Side-chain swaps in a minibinder against RimM

The binder covered a surface of ribosome maturation factor RimM, from Anaeromyxobacter sp., made mainly of strands and their neighboring loops. It was a 90-residue minibinder that faced this surface with four strands and nearby loops of its own.

The target sequence was: MARIRLGKVVRAVGLKGHLGVAGSEGALATVRRIALRREGEPEPPLQEVLEARPQGRLWAVRIEGVSDRTSAEAWVGAEVLALREDLPEAGEARHYWADLEGLPVVTVAGAAIGTVTGLYETGGVDVLVVTTEEGGEKLVPLAPYVEVDVAGRRVVVDPPEGLLD

The starting binder was: MNDEEMKRLYRALKRMKERASDSHKLLKDLIELLESKDVDFEIKPLDEPGESLILAKPKNPEDSDKIYVIHVDETPSGSLDIRIKLAKRR

Predicted complex (target, then binder):
Amino acid sequence: MARIRLGKVVRAVGLKGHLGVAGSEGALATVRRIALRREGEPEPPLQEVLEARPQGRLWAVRIEGVSDRTSAEAWVGAEVLALREDLPEAGEARHYWADLEGLPVVTVAGAAIGTVTGLYETGGVDVLVVTTEEGGEKLVPLAPYVEVDVAGRRVVVDPPEGLLD
Amino acid sequence: MNDEEMKRLYRALKRMKERASDSHKLLKDLIELLESKDVDFEIKPLDEPGESLILAKPKNPEDSDKIYVIHVDETPSGSLDIRIKLAKRR
């Protein structure tokens, strides 16, 4: 059966065994089973997802059999896989333009980048148009390094090297 | 993007076109723009290694609100898994 890569475990989260998963957009909210693949393991078992919630730029995911921080830390570096048949249709976790328009955009360090003035809706990774104070435009993909904080009325970016050049 | 990265992308797009049905208008249009050099583009990293977006903006003023979004994911074997969308600015 085809297995789809949802992301990668990048750290342990908290003390109860949550795995911090980067690279997933929203499938983790509803998927009931995932497999964790370490390097060199061809067919890891599927394990039940007990909890999955957004946390910053990551998903905090807890699975059957991983119940403390030490156990979760042992999985750092593993790929997160799911069966294609277990996944919802694409596009379930979307940001509405009305929620994004006009929001200030800042880095995690607190530096202002600009204001959201446009959006390219792709059906995959959407792209923000951010207008700087100088009037220039920066294109910022809505990737896991971007947090849209609707309640706080801002977009927070942890920019990888080269994003804002 | 450097010339070598551009050549890799172009070859990958051409292979996709050779396998595609005649109904892949979007791919054909993008290849024609690349061949005529009527496009500007930027590379944006995504969070995963080997994964990026190439944002290709047509130079034609009539298409100034449009962008091709080329999602590139490099497999462990070094080949490219490519998805292309044409999007319009809101």

Every structure and binding outcome here came from computation rather than experiment. Each mutant was built from, and compared with, the best design so far, called the incumbent. Swaps always refer to binder residues.

As a result of K28R/L53V/I67L/K85Y, predicted affinity was neither gained nor lost. Binder L67 added contacts with target V127 and L139, and Y85 lay against target T122 and G124, but the shorter V53 lost target P141. Gains and losses may have canceled.

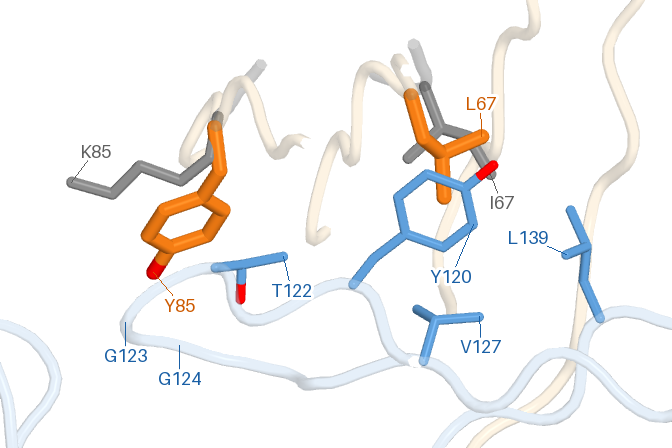
I67L and K85Y near target Y120, T122 and L139, with old side chains gray, new ones orange and target residues blue. Each close-up shows one of several predicted models, with close polar atoms joined by dashes; the text follows the consensus of the predictions, so the two can differ.

Modeled binding under R89L was preserved. In the binder's terminal loop, leucine gave up the salt bridge to target E137 and contact with V129, but stayed against Y120 and reached G118. That salt bridge therefore seemed dispensable.

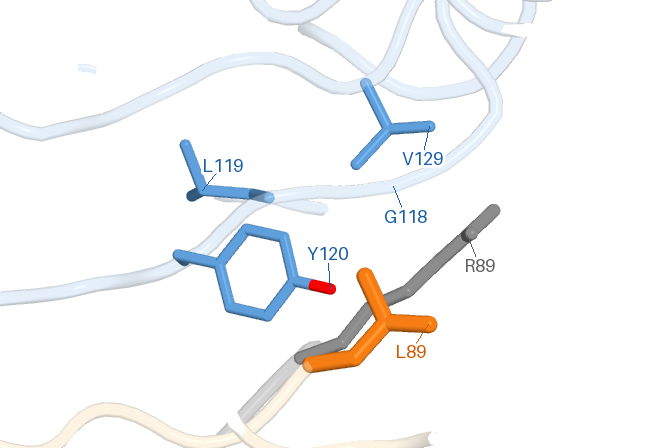
R89L beside target G118, Y120 and V129.

The way I see it, K85Y alone was a gain for predicted binding. On the fourth strand, lysine had only grazed target T122, whereas tyrosine rested against it. A broad ring probably covered this loop better than a flexible chain. This mutant became the incumbent.

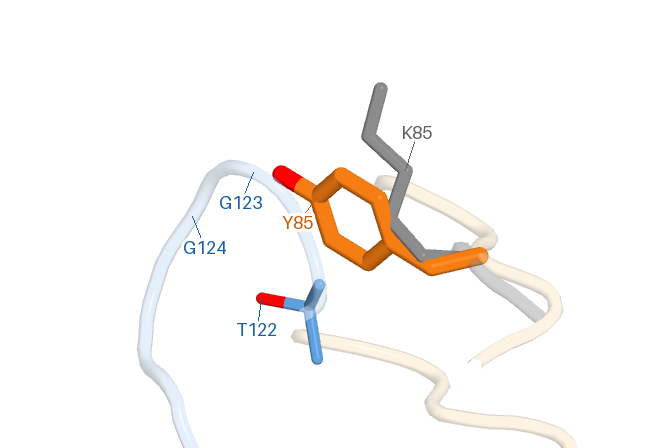
K85Y beside target T122, G123 and G124.

K57R/V69A/T75M/R83E favored computed binding and was carried forward. Lysine 57 had scarcely reached target L139; arginine lay against it, formed a salt bridge with target E137 and hydrogen-bonded to Y120. Binder A69 eased away from target T122, and positions 75 and 83 made no lasting contact. Arginine was the likeliest contributor, though it was not isolated.

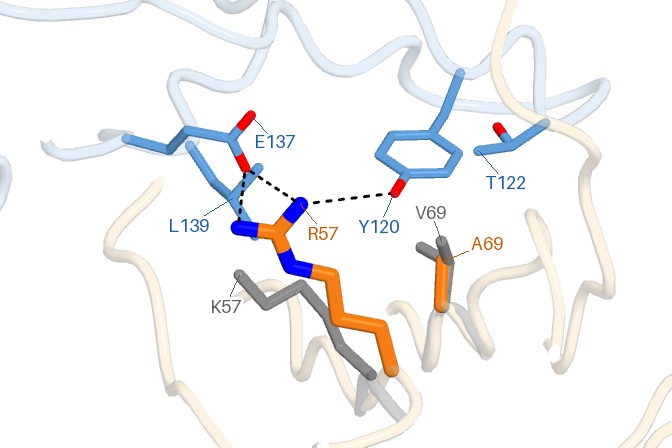
K57R and V69A with target Y120, T122, E137 and L139.

The K28R/I67L/H71E/D73Y mutant was predicted to be neither stronger nor weaker than the incumbent. Binder E71 gained a hydrogen bond to the backbone of target V125. Perhaps offsetting this, binder L53 lost V125 and binder R57 lost its hydrogen bond to target Y120.

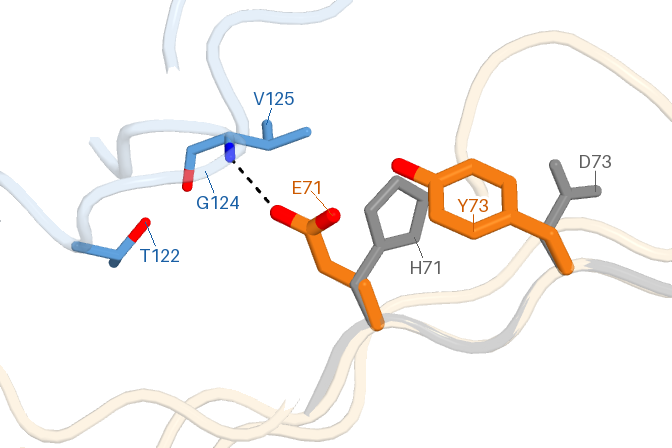
H71E and D73Y near target T122, G124 and V125.

With I67L alone, expected affinity was neither gained nor lost. Both isomers leaned on the ring of target Y120 from the third strand, so their different branching appeared to matter little.

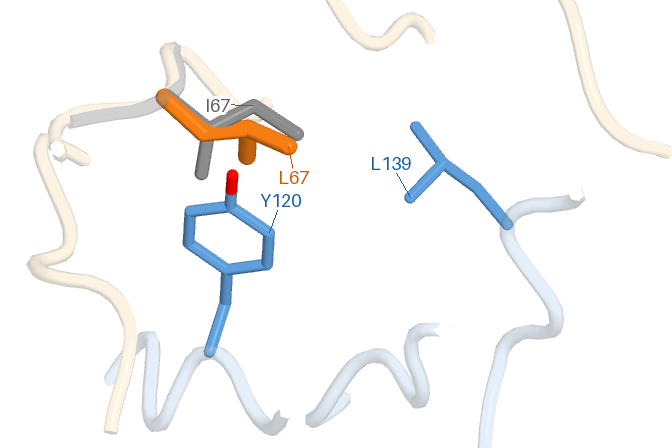
I67L with target Y120 and L139.

Predicted binding under R89W was severely impaired. Tryptophan kept target Y120 and V129, added T117 and G118, and lost the E137 salt bridge, while the binder shifted position. Since leucine had lost that bridge harmlessly, the bulk of the ring was a likelier cause than the missing charge.

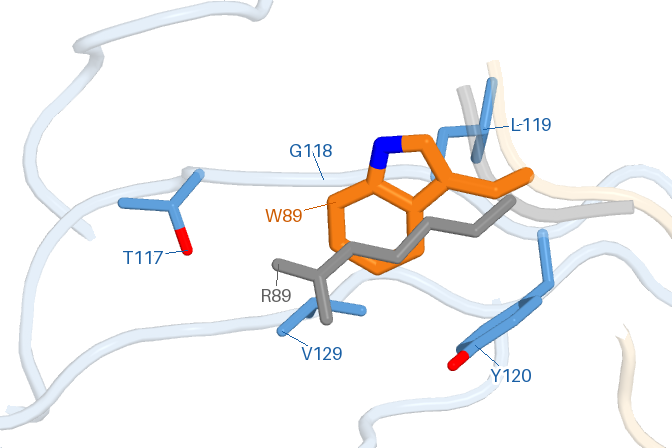
R89W among target T117, G118, Y120 and V129.

As I read it, F41V/D47G/H71E/L86I was a gain for modeled binding, and it became the incumbent. Histidine 71 had only brushed target V125; glutamate settled against G124 and V125 and hydrogen-bonded to the latter's backbone. Glycine 47 gave up target P144, while binder V41 and I86 made little or no contact. H71E had already appeared in a neutral mutant, so it could not take sole credit.

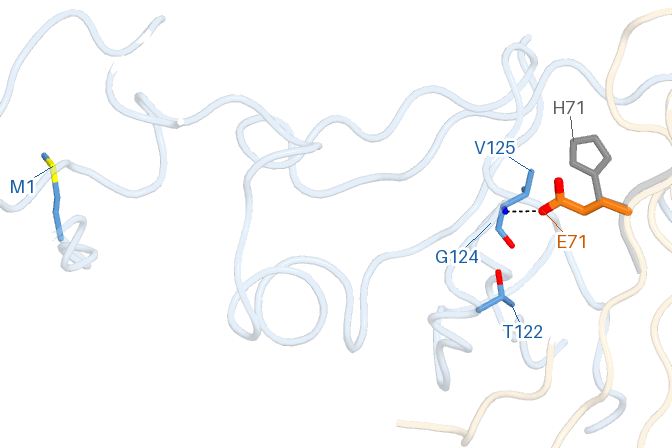
H71E beside target T122, G124 and V125.

P45F/I67L/Y85R/R89K, within the binding region, disfavored computed binding. Binder F45 lost the contact proline had made with target L163, and R85 brought positive charge near the target's own R57. Either could have hurt, whereas binder K89 kept the salt bridge to target E137.

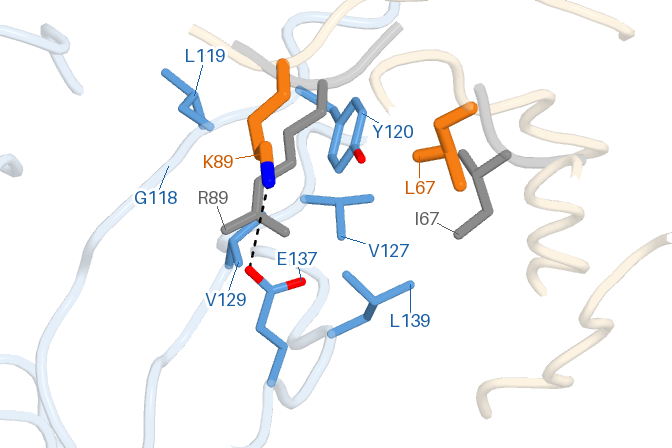
R89K and I67L with target Y120, V127, V129 and E137.

The K44I/G47D/R57K/E71H mutant was by far the weaker predicted binder. Isoleucine 44 could not replace lysine's hydrogen bonds to the backbone of target L139 and L163. Binder H71 lost the bond to target V125, and K57 kept its salt bridge but left target L139. These losses plausibly added up.

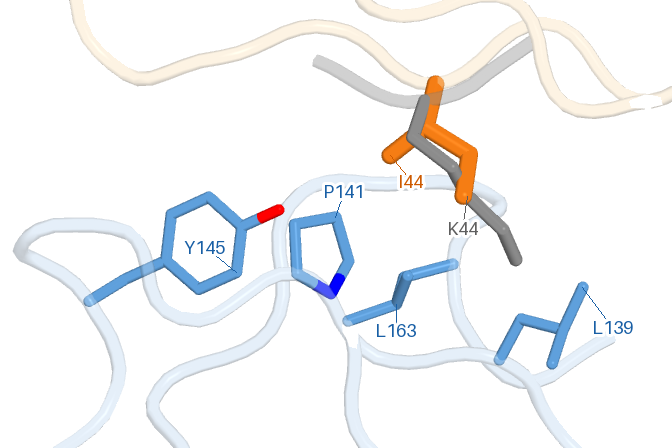
K44I near target L139, P141 and L163.

As a result of K44Q/I67F/A87S/R90F, a great deal of predicted affinity was lost. Binder Q44 lacked lysine's bonds to the target backbone, and F90 kept its backbone pairing with target L119 but lost the salt bridge to E121. The larger F67 spread onto target E121 and T122, perhaps disturbing the fit, as binder L53 and L55 lost hydrophobic contacts.

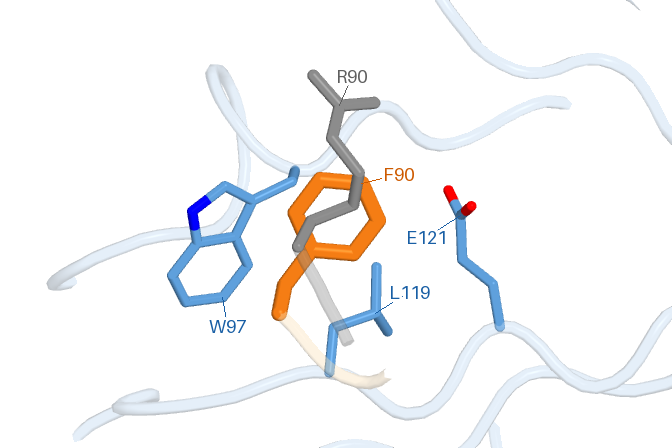
R90F beside target W97, L119 and E121.

Modeled binding under L53V/R57Y/A87N/R89I was greatly impaired. Both salt bridges to target E137 disappeared, and the binder moved, with I89 now meeting target A29, A52 and R53. Leaving that glutamate without a positive partner may have helped unsettle the arrangement.

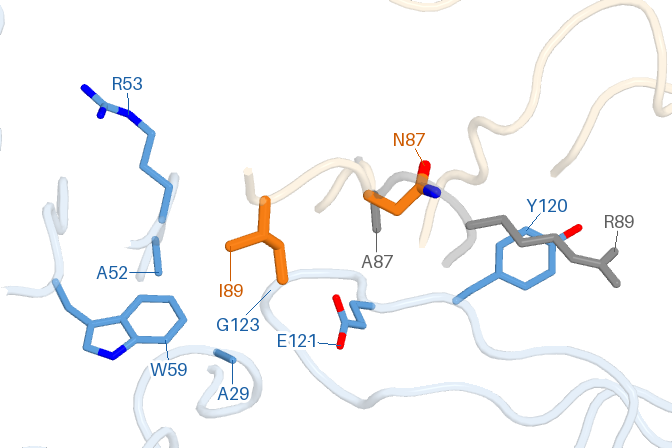
R89I and A87N near target A29, A52, R53 and E121.

To my eye, K44L/K66W/R89L/R90K was a non-event for predicted binding. Leucine 44 lost its hydrogen bonds but nestled against target L139, P141 and L163, which may have compensated. Binder K90 retained the salt bridge to target E121, W66 hardly met the target, and L89 was again tolerated.

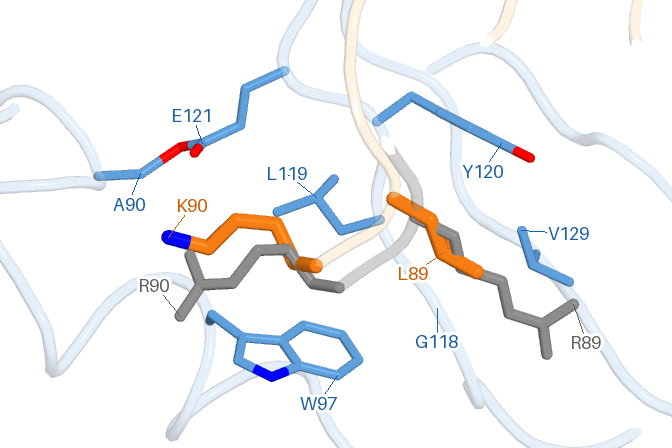
R90K and R89L with target W97, L119, Y120 and E121.

P45Y/G47V/A69Q/K88M strongly disfavored computed binding. Proline 45 had fitted against target P160 and L163 while its backbone hydrogen-bonded to Y145; tyrosine kept only glancing contact. Binder V47 and Q69 made new contacts, yet these apparently could not make up for the disruption.

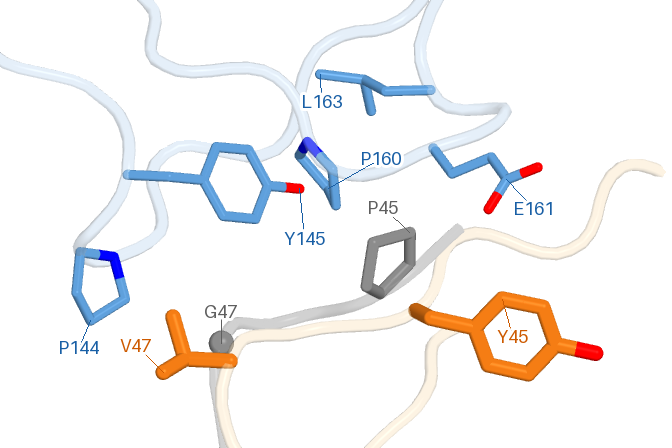
P45Y and G47V near target P144, Y145, P160 and L163.

The N2S/E35K/G47D/I67L mutant was the weaker binder in the prediction. Positions 2 and 35 had no stable target contact, and binder L67 still met target Y120. Suspicion fell on aspartate 47, although it regained target P144. Glycine may have suited this binder loop better, but the contacts did not settle the matter.

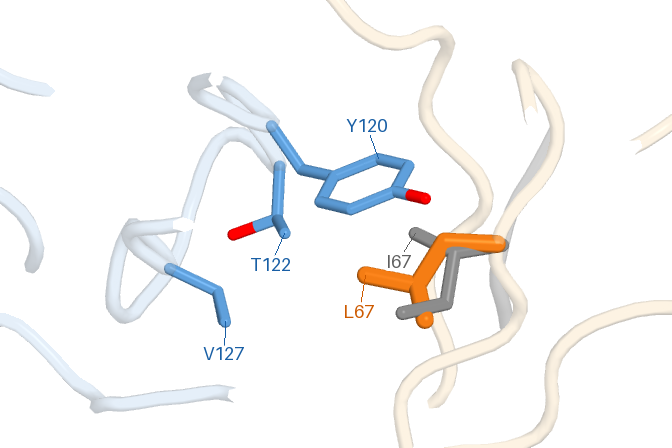
I67L near target Y120, T122 and V127.

As a result of K44F/E48D/L53A/I67L, expected affinity was lost. Binder F44 touched the same target residues as the tolerated leucine, but alanine 53 no longer reached target P141, and binder L46 lost it too. Poorer coverage of that proline was a plausible cause.

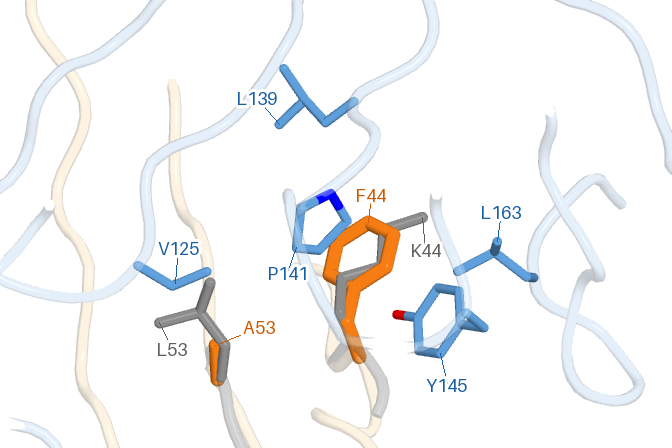
K44F and L53A with target V125, L139, P141 and L163.

Predicted binding under E42V/R57W/I67V/K88W was badly impaired. Tryptophan 57 stayed on target L139 but could not pair with E137. Binder V67 kept target Y120, and positions 42 and 88 were marginal. As with tyrosine, an aromatic ring at 57 accompanied a large loss, though neither was tried alone.

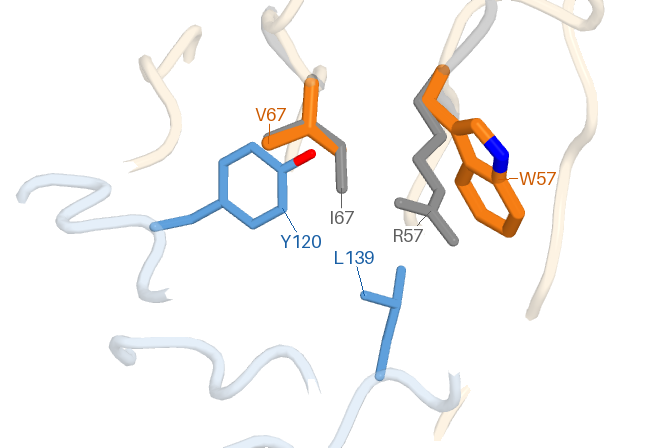
R57W and I67V beside target Y120 and L139.

The way I see it, I67L alone on this incumbent was a non-event for modeled binding. Leucine again took over isoleucine's contact with target Y120, suggesting that the weaker mutants containing it had suffered from their other swaps.

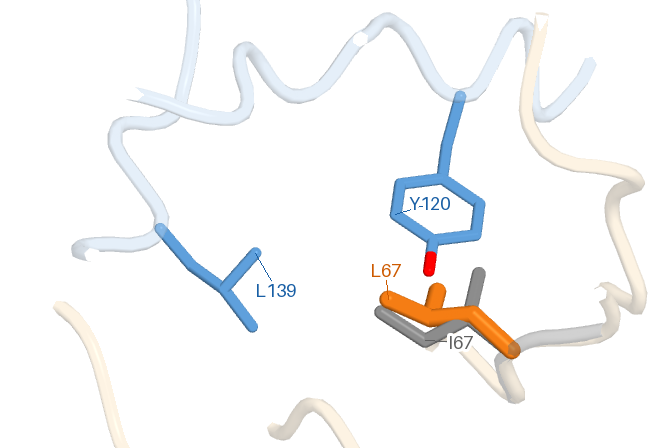
I67L beside target Y120 and L139.

The best design overall combined K85Y, K57R/V69A/T75M/R83E and F41V/D47G/H71E/L86I. It was predicted to bind far better than the start, with a confidently modeled interface.

Its sequence was: MNDEEMKRLYRALKRMKERASDSHKLLKDLIELLESKDVDVEIKPLGEPGESLILARPKNPEDSDKIYAIEVDEMPSGSLDIEIYIAKRR

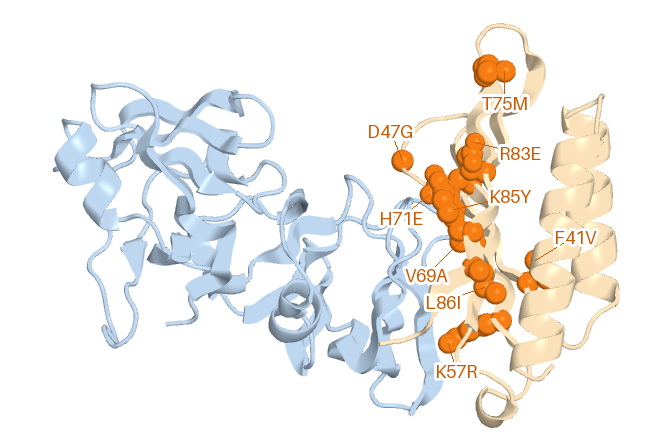
The whole final complex, with the target pale blue, the binder pale orange and side chains that differ from the start as orange spheres.

The predictions favored a hydrophobic middle, with binder L46, L53 and L55 covering target V125, V127, L139 and P141, and isoleucine or leucine at 67 on target Y120. Along the target loop from T122 to V125, they favored tyrosine at binder position 85 and, within combined swaps, a small alanine at 69 and a hydrogen-bonding glutamate at 71. Near target Y145 and L163, they preferred binder P45 and probably G47, with lysine at 44, although leucine passed there in one combination.

They also favored positive partners for the target's glutamates: binder R57 for E137, and arginine or lysine at 90 for E121. Binder position 89 accepted arginine or leucine, and tryptophan there was the clearest single swap to avoid. On the less certain evidence of combined swaps, the predictions also argued against aromatic rings at binder positions 45, 57 and 90, alanine at 53 and arginine at 85.